Scientist: The target is the endoribonuclease YoeB from Lactobacillaceae, and the binder is a nanobody. Both chains are numbered sequentially.
Target sequence: MSYKIILIKQAKKDLKKYRGTPYVNTINEILKTIHNNPYEPTNSFEKLMPPGDGYYSRRINIQDRIVYKINSEEKLVTIFSVKGHYK
Starting nanobody: QVQLQESGGGLVQAGGSLRLSCAASGGTSSINAMGWFRQAPGKEREFVAASIWSSGSTYYADSVRGRFTISRDNAKNTVYLEMNSLKPEDTAVYYCAANSQYIDSDFDQDLFEFWGQGTQVTVSS

Predicted complex (target, then binder):
């Protein structure tokens, strides 16, 4: 049932920005949720447009999201970004 | 500041065994993963093994699977690497590394925040 999680280079850079902040705990819980069930309807789970591309997001806070893609055949999640839109 | 200290390196004949230790100190309250990387002369640092605190899971590079075992002492923020059936190609400086962020199956060195100074392992033929 569990999914492998990999991160692209940009997502790794994004994660580094949160080191030492209280949001590390929230991000860790979201990643655990994705590992167990990437479709779990928590953390403002949202399927992104266009819906056929398989992209999803979950909120870290009011401004920041984790954006990821699910490959259900391979049981693989790829994390594309961990950031906000206000930049 | 989290600090990591490796010990247990040395010279061993091929087929032999060594046990490495890495103790974490200072600011360790949120460590989620600890593990080992190694770097042979002229080569890039490569992943060896990791232990994930939150899940209890362990992971190994293919080149060491079945020969190396990572374990941890829950009370001491310490991990161990038991290396058996050593080969000359295992010769490298072994680095302990740690991270506070969740990782699962992606053990890129860029995801590890804290690093030890390294301990030399030399396997003679």
């Amino acid at each position: 049932m569990s999914y492998k999680i990999i991160l692209i280079k940009q997502a790794k850079k994004d994660l580094k920005k949160y080191r030492g902040t209280p949001y590390v705990n929230t991000i860790n819980e979201i990643l655990k949720t994705i590992h167990n069930n990437p479709y779990e309807p928590t953390n403002s789970f949202e399927k992104l447009m266009p819906p056929g591309d398989g992209y999803y997001s979950r909120r870290i806070n009011i401004q920041d999201r984790i954006v990821y893609k699910i490959n259900s055949e391979e049981k693989l999640v790829t994390i594309f970004s961990v950031k906000g839109h206000y930049k | 500041q989290v600090q990591l200290q490796e010990s247990g390196g040395g010279l061993v004949q091929a087929g032999g065994s060594l046990r490495l230790s890495c103790a974490a100190s200072g600011g360790t309250s949120s460590i989620n993963a600890m593990g080992w990387f190694r770097q042979a002369p002229g080569k890039e640092r490569e992943f060896v093994a990791a232990s994930i605190w939150s899940s209890g899971s362990t992971y190994y590079a293919d080149s060491v699977r079945g020969r190396f075992t990572i374990s941890r002492d829950n009370a001491k923020n310490t991990v161990y690497l038991e290396m058996n059936s050593l080969k000359p190609e295992d010769t490298a400086v072994y680095y302990c590394a740690a991270n506070s962020q969740y990782i699962d199956s992606d053990f890129d060195q860029d995801l590890f925040e804290f690093w030890g100074q390294g301990t030399q392992v030399t396997v003679s033929s």
All structures here are computed models, and every gain or loss in binding is likewise a prediction, not a laboratory result.

The first design makes three replacements in the nanobody's CDR3 loop: tyrosine 102 to phenylalanine, aspartate 104 to arginine and aspartate 108 to alanine. In the parent, Tyr102 lies against the target's Asn28, Leu31 and Lys32, and its backbone hydrogen-bonds to Asn28. Asp104 hydrogen-bonds to target His35 and the backbone of Ile5, while Asp108 forms a salt bridge with target Lys12. How does the trio fare?

Colleague: It is predicted to bind worse than the parent, which stays as it is. The model gives no trustworthy placement for the new side chains, so their contacts can't be read. A likely factor is charge: two acids disappear, and an arginine arrives, on a surface rich in lysine. The three effects can't be separated.

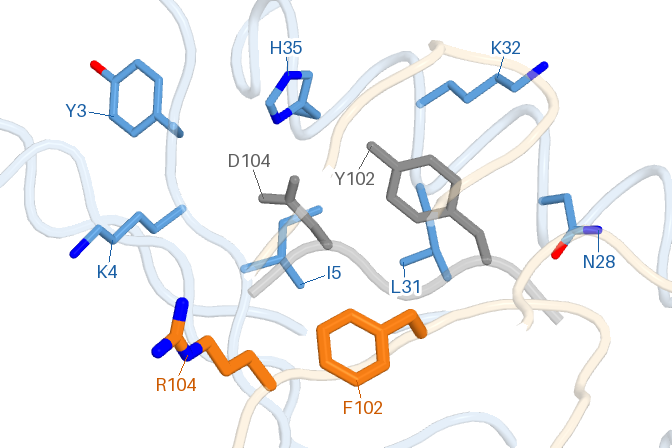
Close-up of tyrosine 102 to phenylalanine and aspartate 104 to arginine, laid onto the parent's pose, with old side chains gray, new ones orange and target residues blue, among them Ile5, Asn28, Leu31 and His35. These views use one predicted model apiece and draw its polar contacts as dashes; the text counts only contacts that most of the models share.

Scientist: Next is a single replacement near the end of CDR3, glutamate 113 to serine. Glu113 rests against the target's Arg19. What does serine do there?

Colleague: The calculation disfavors it, and the parent is kept. Where Ser113 ends up is uncertain. Serine is both small and uncharged, so it probably offers Arg19 neither an opposite charge nor much surface to lie against.

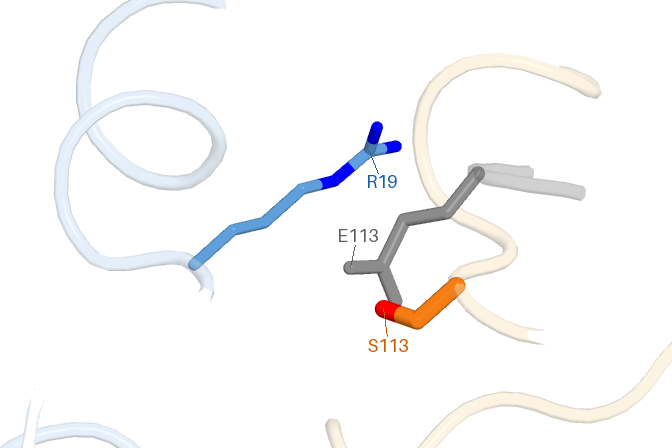
Close-up of glutamate 113 to serine beside target Arg19.

Scientist: The third design goes back to that parent and combines aspartate 108 to glycine, leucine 111 to phenylalanine and glutamate 113 to aspartate. Asp108 pairs with target Lys12. Leu111 covers Lys12 too, and its backbone hydrogen-bonds to Arg19, the residue Glu113 rests on.

Colleague: Predicted affinity falls relative to the parent. No reliable pose comes with it, so the new contacts stay unknown. Glycine has no side chain to pair with Lys12, which may contribute, but this design alone can't say which replacement matters.

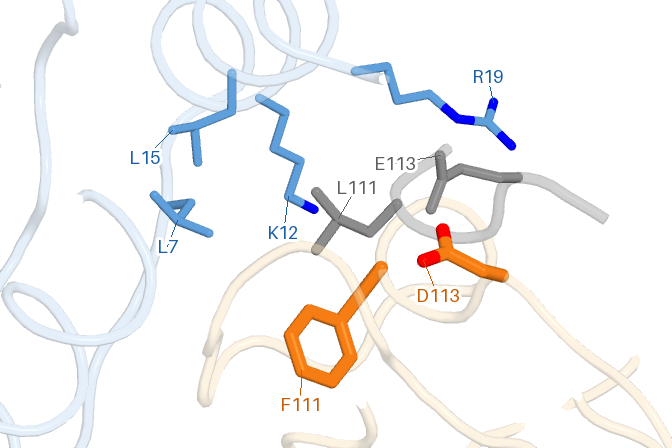
Close-up of leucine 111 to phenylalanine and glutamate 113 to aspartate, with target residues Leu7, Lys12, Leu15 and Arg19.

Scientist: Then take aspartate 108 to glycine by itself, with the same salt bridge to target Lys12 at stake.

Colleague: That replacement alone is predicted to impair binding, so the parent stands. The new pose is again unreliable, but the simplest inference is that Lys12 loses its acidic partner at this position.

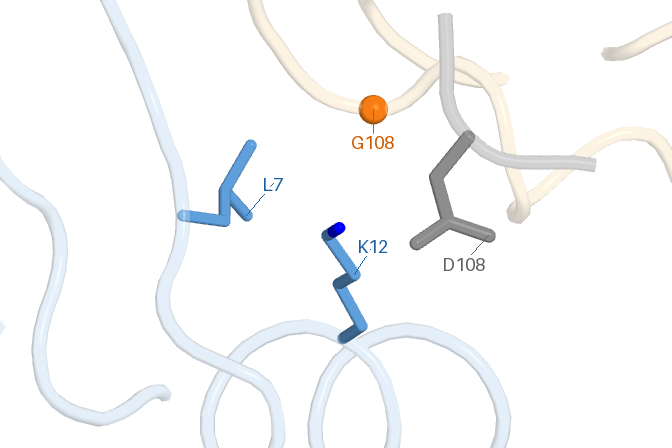
Close-up of aspartate 108 to glycine, laid onto the parent's pose, with target residues Leu7 and Lys12.

Scientist: Another trio: serine 54 to lysine, serine 105 to aspartate and leucine 111 to histidine. Ser54, in CDR2, only grazes target Lys32. In CDR3, the side chain of Ser105 hydrogen-bonds to the backbone of target Ile5, and Leu111 covers Lys12.

Colleague: Compared with the parent, this one is predicted to bind worse. The modelled interface is too uncertain to show what replaces the old contacts. Lysine 54 would bring a positive charge towards Lys32, a plausible source of repulsion, though the other two replacements could matter as much.

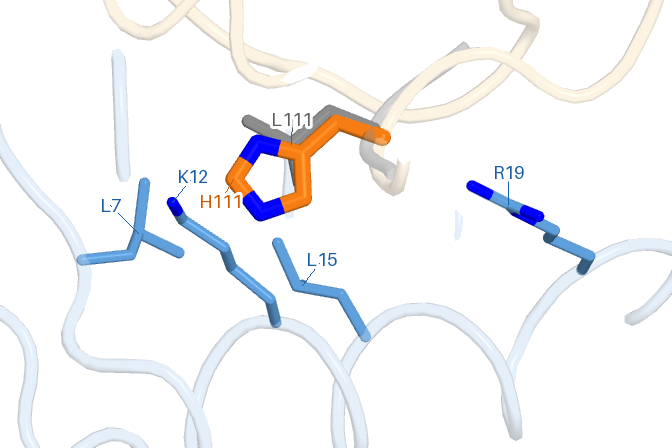
Close-up of leucine 111 to histidine, laid onto the parent's pose, with target residues Leu7, Lys12, Leu15 and Arg19.

Scientist: What about serine 54 to alanine, aspartate 108 to glutamate and aspartate 110 to tyrosine, again on the parent? Ser54 still grazes Lys32, Asp108 still pairs with Lys12, and the backbone of Asp110 hydrogen-bonds to target Arg19.

Colleague: The calculation disfavors this design as well, and nothing carries forward. Its contacts can't be resolved. Glutamate keeps the charge at 108, whereas tyrosine removes one at 110, close to basic residues; that loss may hurt, but the design doesn't isolate it.

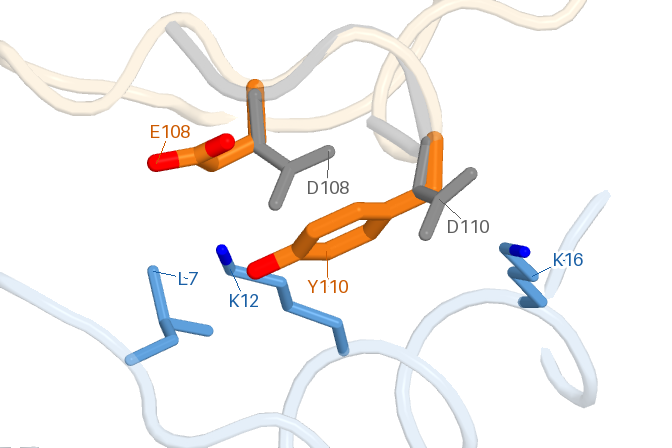
Close-up of aspartate 110 to tyrosine and aspartate 108 to glutamate, laid onto the parent's pose, with target residues Leu7, Lys12 and Lys16.

Scientist: Now position 102 alone: tyrosine 102 to serine. The ring lies over target Asn28, Leu31 and Lys32.

Colleague: Predicted affinity is lower than the parent's, and the loop's placement becomes doubtful. Serine is probably too small to cover the surface that the tyrosine ring occupies.

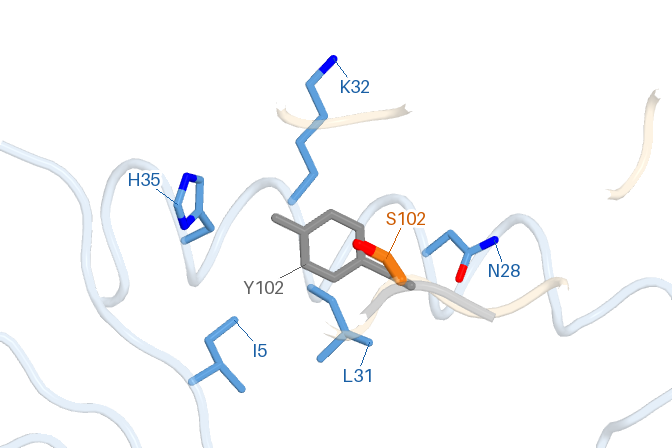
Close-up of tyrosine 102 to serine, with target residues Ile5, Asn28, Leu31, Lys32 and His35.

Scientist: And tyrosine 102 to leucine, which stays bulky and oily but has no ring?

Colleague: It too is predicted to impair binding, leaving the parent in place. There is no dependable pose to inspect. Since leucine could still meet Leu31 through oily contact, the flat aromatic ring itself seems to be worth something here.

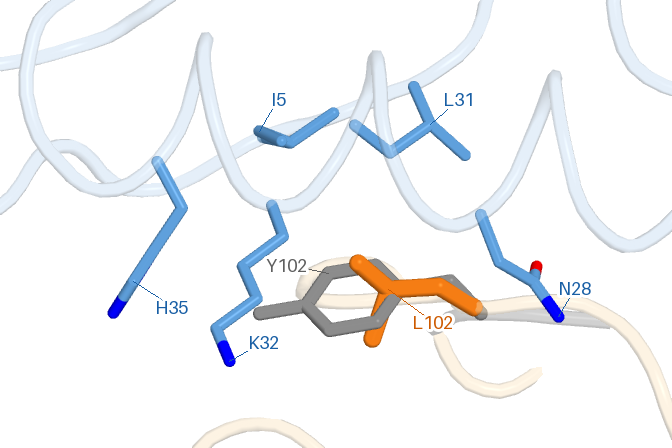
Close-up of tyrosine 102 to leucine, with target residues Ile5, Asn28, Leu31, Lys32 and His35.

Scientist: The next design joins tyrosine 102 to asparagine, aspartate 104 to leucine and glutamate 113 to glutamine. The old residues meet the Asn28 to Lys32 stretch, Ile5 and His35, and Arg19 of the target, respectively.

Colleague: Against the parent, predicted affinity falls. The new contacts are once more unreadable. Asparagine lacks a ring, and two acids are gone as well, so several losses may add up; none can be singled out.

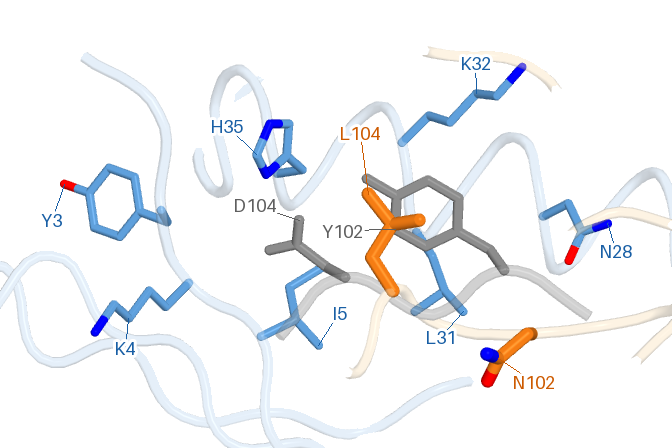
Close-up of tyrosine 102 to asparagine and aspartate 104 to leucine, laid onto the parent's pose, with target residues including Ile5, Asn28, Leu31 and His35.

Scientist: Turn to glutamine 101 to tryptophan, also in CDR3. Gln101 lies on target Leu15 and hydrogen-bonds to that residue's backbone and to Arg19.

Colleague: This replacement is predicted to improve binding by a large margin, and it becomes the new parent. Trp101 gives up those hydrogen bonds but reaches Leu15, Val24 and Ile27 of the target. Nearby, the binder's Ile103 now touches target Leu7 and Leu31, while Asp104 loses its bond to Ile5 and the backbone of Leu111 loses its bond to Arg19. The likely reason is that a large aromatic side chain suits this oily patch better than a polar one.

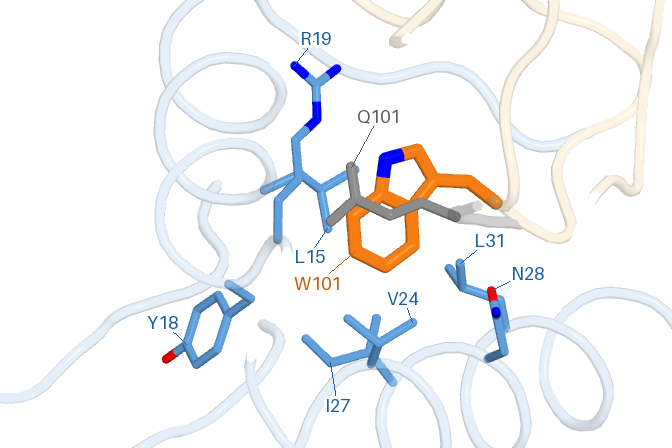
Close-up of glutamine 101 to tryptophan, with target residues including Leu15, Arg19, Val24 and Ile27.

Scientist: On that parent, try tryptophan 101 to leucine, serine 105 to glutamate and glutamate 113 to aspartate. Trp101 covers Leu15, Val24 and Ile27. Ser105 touches Lys4 and bonds to the backbone of Ile5, and Glu113 now has a salt bridge with Arg19.

Colleague: It is predicted to bind far worse, so Trp101 stays. Leu101 reaches only Leu15, Glu105 hardly meets Lys4 and loses the bond to Ile5, and Asp113 keeps its salt bridge. The smaller side chain at 101 is a plausible cause, but the change at 105 comes with it.

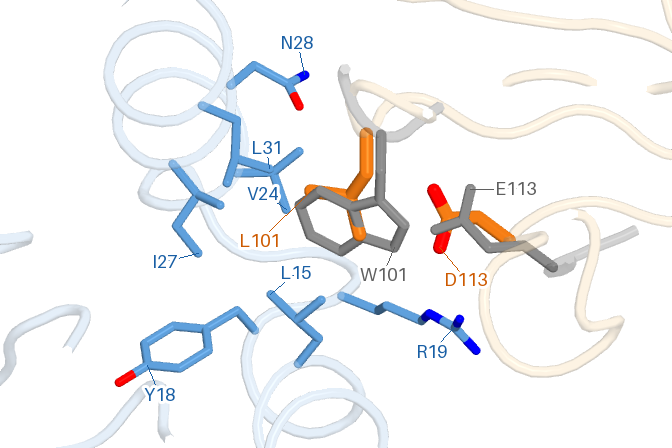
Close-up of tryptophan 101 to leucine and glutamate 113 to aspartate, with target residues including Leu15, Arg19, Val24 and Ile27.

Scientist: What of tyrosine 59 to tryptophan in CDR2? Tyr59 has no steady contact with the target.

Colleague: Predicted affinity is essentially unchanged, and the parent is retained. Trp59 finds no steady contact either, which fits a position at the margin of the interface.

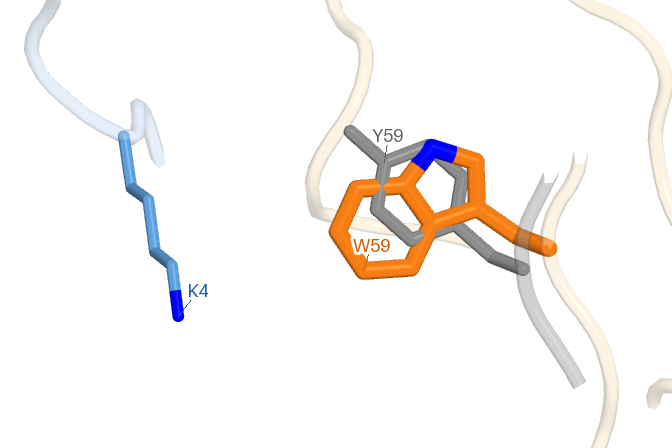
Close-up of tyrosine 59 to tryptophan, with target residue Lys4.

Scientist: Back in CDR3, consider leucine 111 to aspartate. In the current parent, Leu111 touches target Leu7 and Lys12.

Colleague: The calculation strongly disfavors it, and the parent holds. The pose itself becomes unreliable. Aspartate could in principle attract Lys12, but a charged side chain is a poor partner for Leu7, which may be what counts.

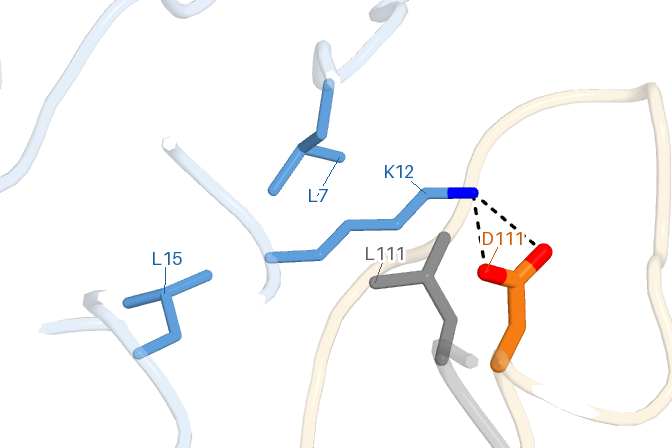
Close-up of leucine 111 to aspartate, with target residues Leu7, Lys12 and Leu15.

Scientist: Glutamate 113 to aspartate has appeared only in combinations. What happens when it is made alone, with the salt bridge to Arg19 in place?

Colleague: It makes next to no difference to predicted affinity, and the parent is kept. Asp113 still touches Arg19 and keeps the salt bridge, so the shorter acid appears to do the same job.

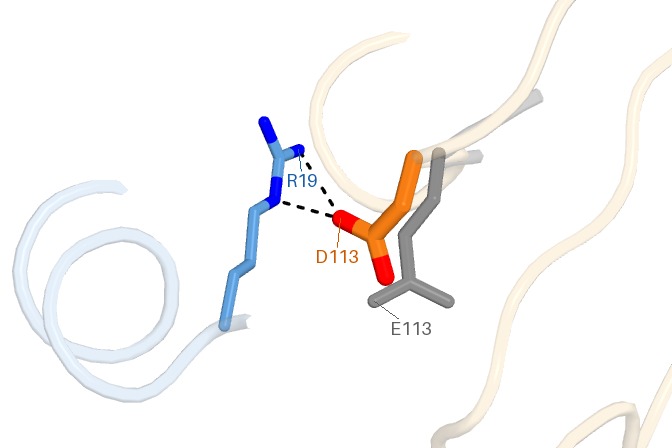
Close-up of glutamate 113 to aspartate beside target Arg19.

Scientist: Next to Trp101, replace serine 100 with valine. The backbone of Ser100 hydrogen-bonds to target Asn28.

Colleague: Predicted affinity rises, and Val100 joins Trp101 in the new parent. The backbone bond to Asn28 is unchanged, so it doesn't explain the gain. An oily side chain may simply suit the neighborhood of target Val24 better than serine does.

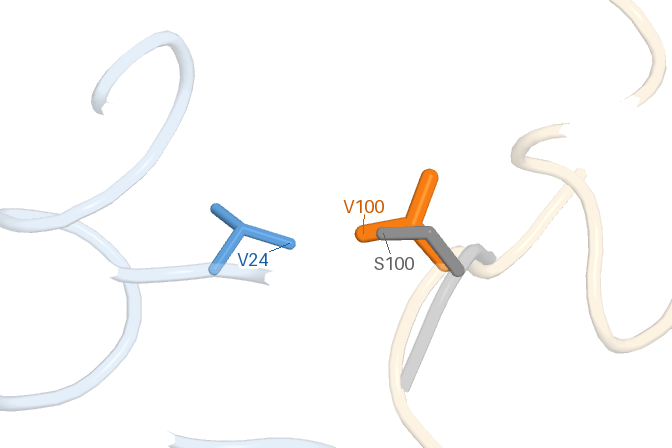
Close-up of serine 100 to valine, with target residue Val24.

Scientist: Now isoleucine 103 to valine, aspartate 106 to asparagine and glutamate 113 to proline together. Ile103 touches Leu7 and Leu31, Asp106 has a salt bridge with Lys12, and Glu113 has one with Arg19.

Colleague: This design is predicted to bind much worse than the parent. Val103 touches Ile5 and Leu7 but leaves Leu31, Asn106 lies against Leu7 and Lys12, and Pro113 still meets Arg19. Both salt bridges vanish, a reasonable suspect, though the smaller residue at 103 may share the blame.

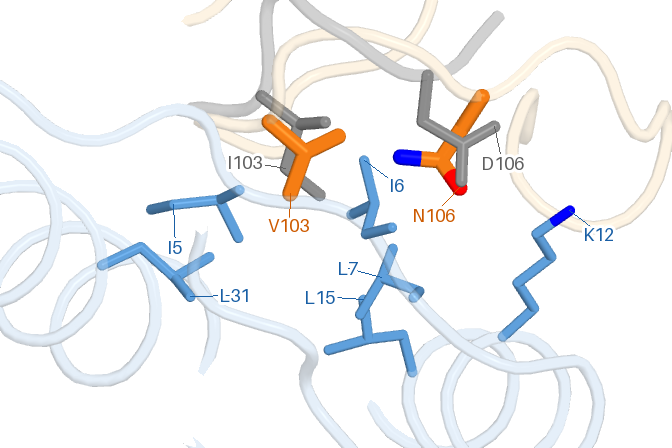
Close-up of isoleucine 103 to valine and aspartate 106 to asparagine, with target residues including Ile5, Leu7, Lys12 and Leu31.

Scientist: Then position 106 alone: aspartate 106 to tyrosine, with the salt bridge to Lys12 at stake.

Colleague: It is predicted to impair binding, so Asp106 remains. Tyr106 makes no steady contact with the target. The binder's Asp110 picks up a salt bridge with Lys12, but Ser105 loses its touch on Lys4. Tyrosine carries no charge to offer Lys12, and Asp110 apparently doesn't make up for that.

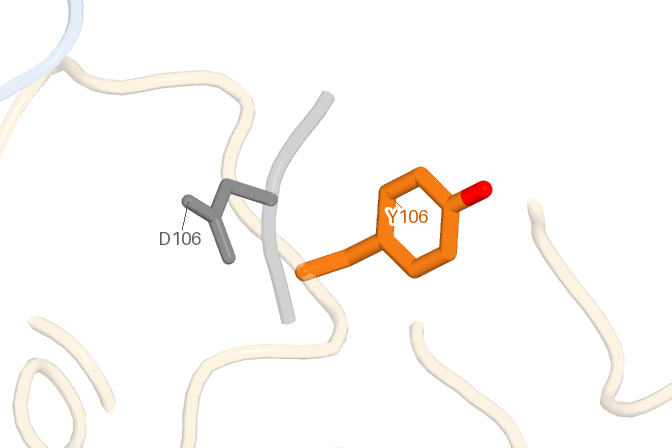
Close-up of aspartate 106 to tyrosine, with the old binder laid onto the new pose and no target residue close enough to be drawn.

Scientist: Does glutamate 113 to aspartate behave differently now that Val100 is present? Glu113 still has its salt bridge with Arg19.

Colleague: No, the two designs are predicted to bind about equally well, and the parent keeps glutamate. Asp113 again preserves the contact and the salt bridge, consistent with the acid mattering more than its length.

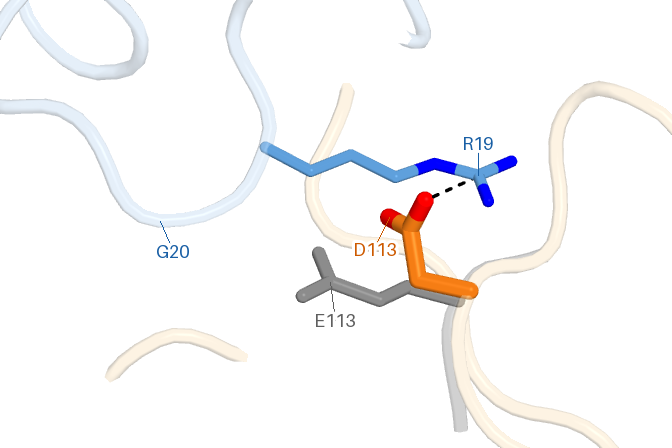
Close-up of glutamate 113 to aspartate, with target residues Arg19 and Gly20.

Scientist: One more trio: asparagine 32 to tyrosine, tyrosine 102 to phenylalanine and glutamate 113 to leucine. Asn32, in CDR1, has no steady contact. Tyr102 covers Asn28, Leu31, Lys32 and His35, and Glu113 pairs with Arg19.

Colleague: The calculation favors it over the parent, and all three replacements carry forward. Tyr32 makes no steady contact. Phe102 keeps its backbone bond to Asn28 and its hold on Leu31 and Lys32. Leu113 loses the salt bridge but touches both Lys16 and Arg19, and the binder's Phe114 now meets Arg19 too. Wider contact around Arg19 may offset the lost charge, but the gain can't be assigned to any one replacement.

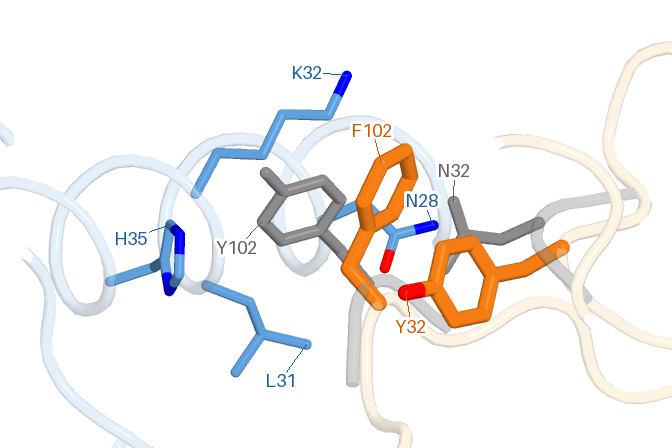
Close-up of tyrosine 102 to phenylalanine and asparagine 32 to tyrosine, with target residues Asn28, Leu31, Lys32 and His35.

Scientist: Which design ends up best, and what does it carry?

Colleague: The last one. It has Tyr32, Val100, Trp101, Phe102 and Leu113, and is predicted to bind far better than the starting nanobody.
Final nanobody: QVQLQESGGGLVQAGGSLRLSCAASGGTSSIYAMGWFRQAPGKEREFVAASIWSSGSTYYADSVRGRFTISRDNAKNTVYLEMNSLKPEDTAVYYCAANVWFIDSDFDQDLFLFWGQGTQVTVSS

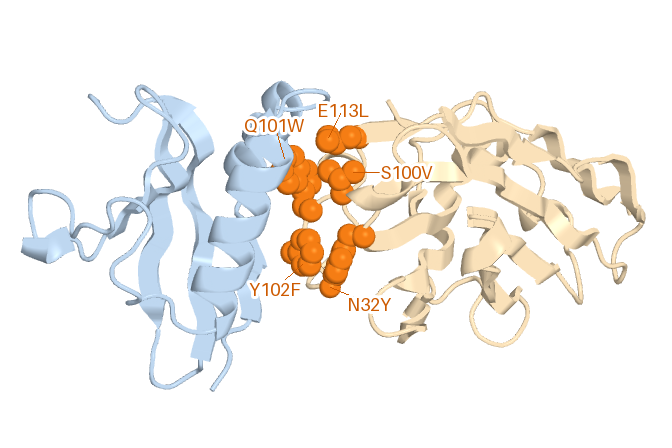
The whole final complex, with the target pale blue, the binder pale orange and the side chains that differ from the start shown as orange spheres.

Scientist: So what does this target want from a binder?

Colleague: The predictions favor a CDR3 that combines oily and aromatic side chains with well-placed acids. Position 101 carries the clearest gain: tryptophan fills the patch formed by Leu15, Val24 and Ile27. Valine is preferred to serine at 100. Position 102 wants an aromatic ring over Leu31 and Lys32: serine and leucine each fail alone, while phenylalanine appears in both a losing and a winning trio.

Scientist: And the charged part of the surface?

Colleague: Aspartates at 106 and 108 suit Lys12, and the single replacements by tyrosine and glycine, respectively, are disfavored. Leucine suits 111, where aspartate is strongly disfavored. At 113, glutamate and aspartate are interchangeable and serine is worse; leucine works in the final combination but is untested alone.

Scientist: What remains open?

Colleague: Positions 54, 103, 104, 105 and 110 change only in combinations, so keeping their original residues is the cautious choice, not a proven need. Above all, the predictions advise against small or polar residues at 101 and 102, and against giving up the acids that face Lys12.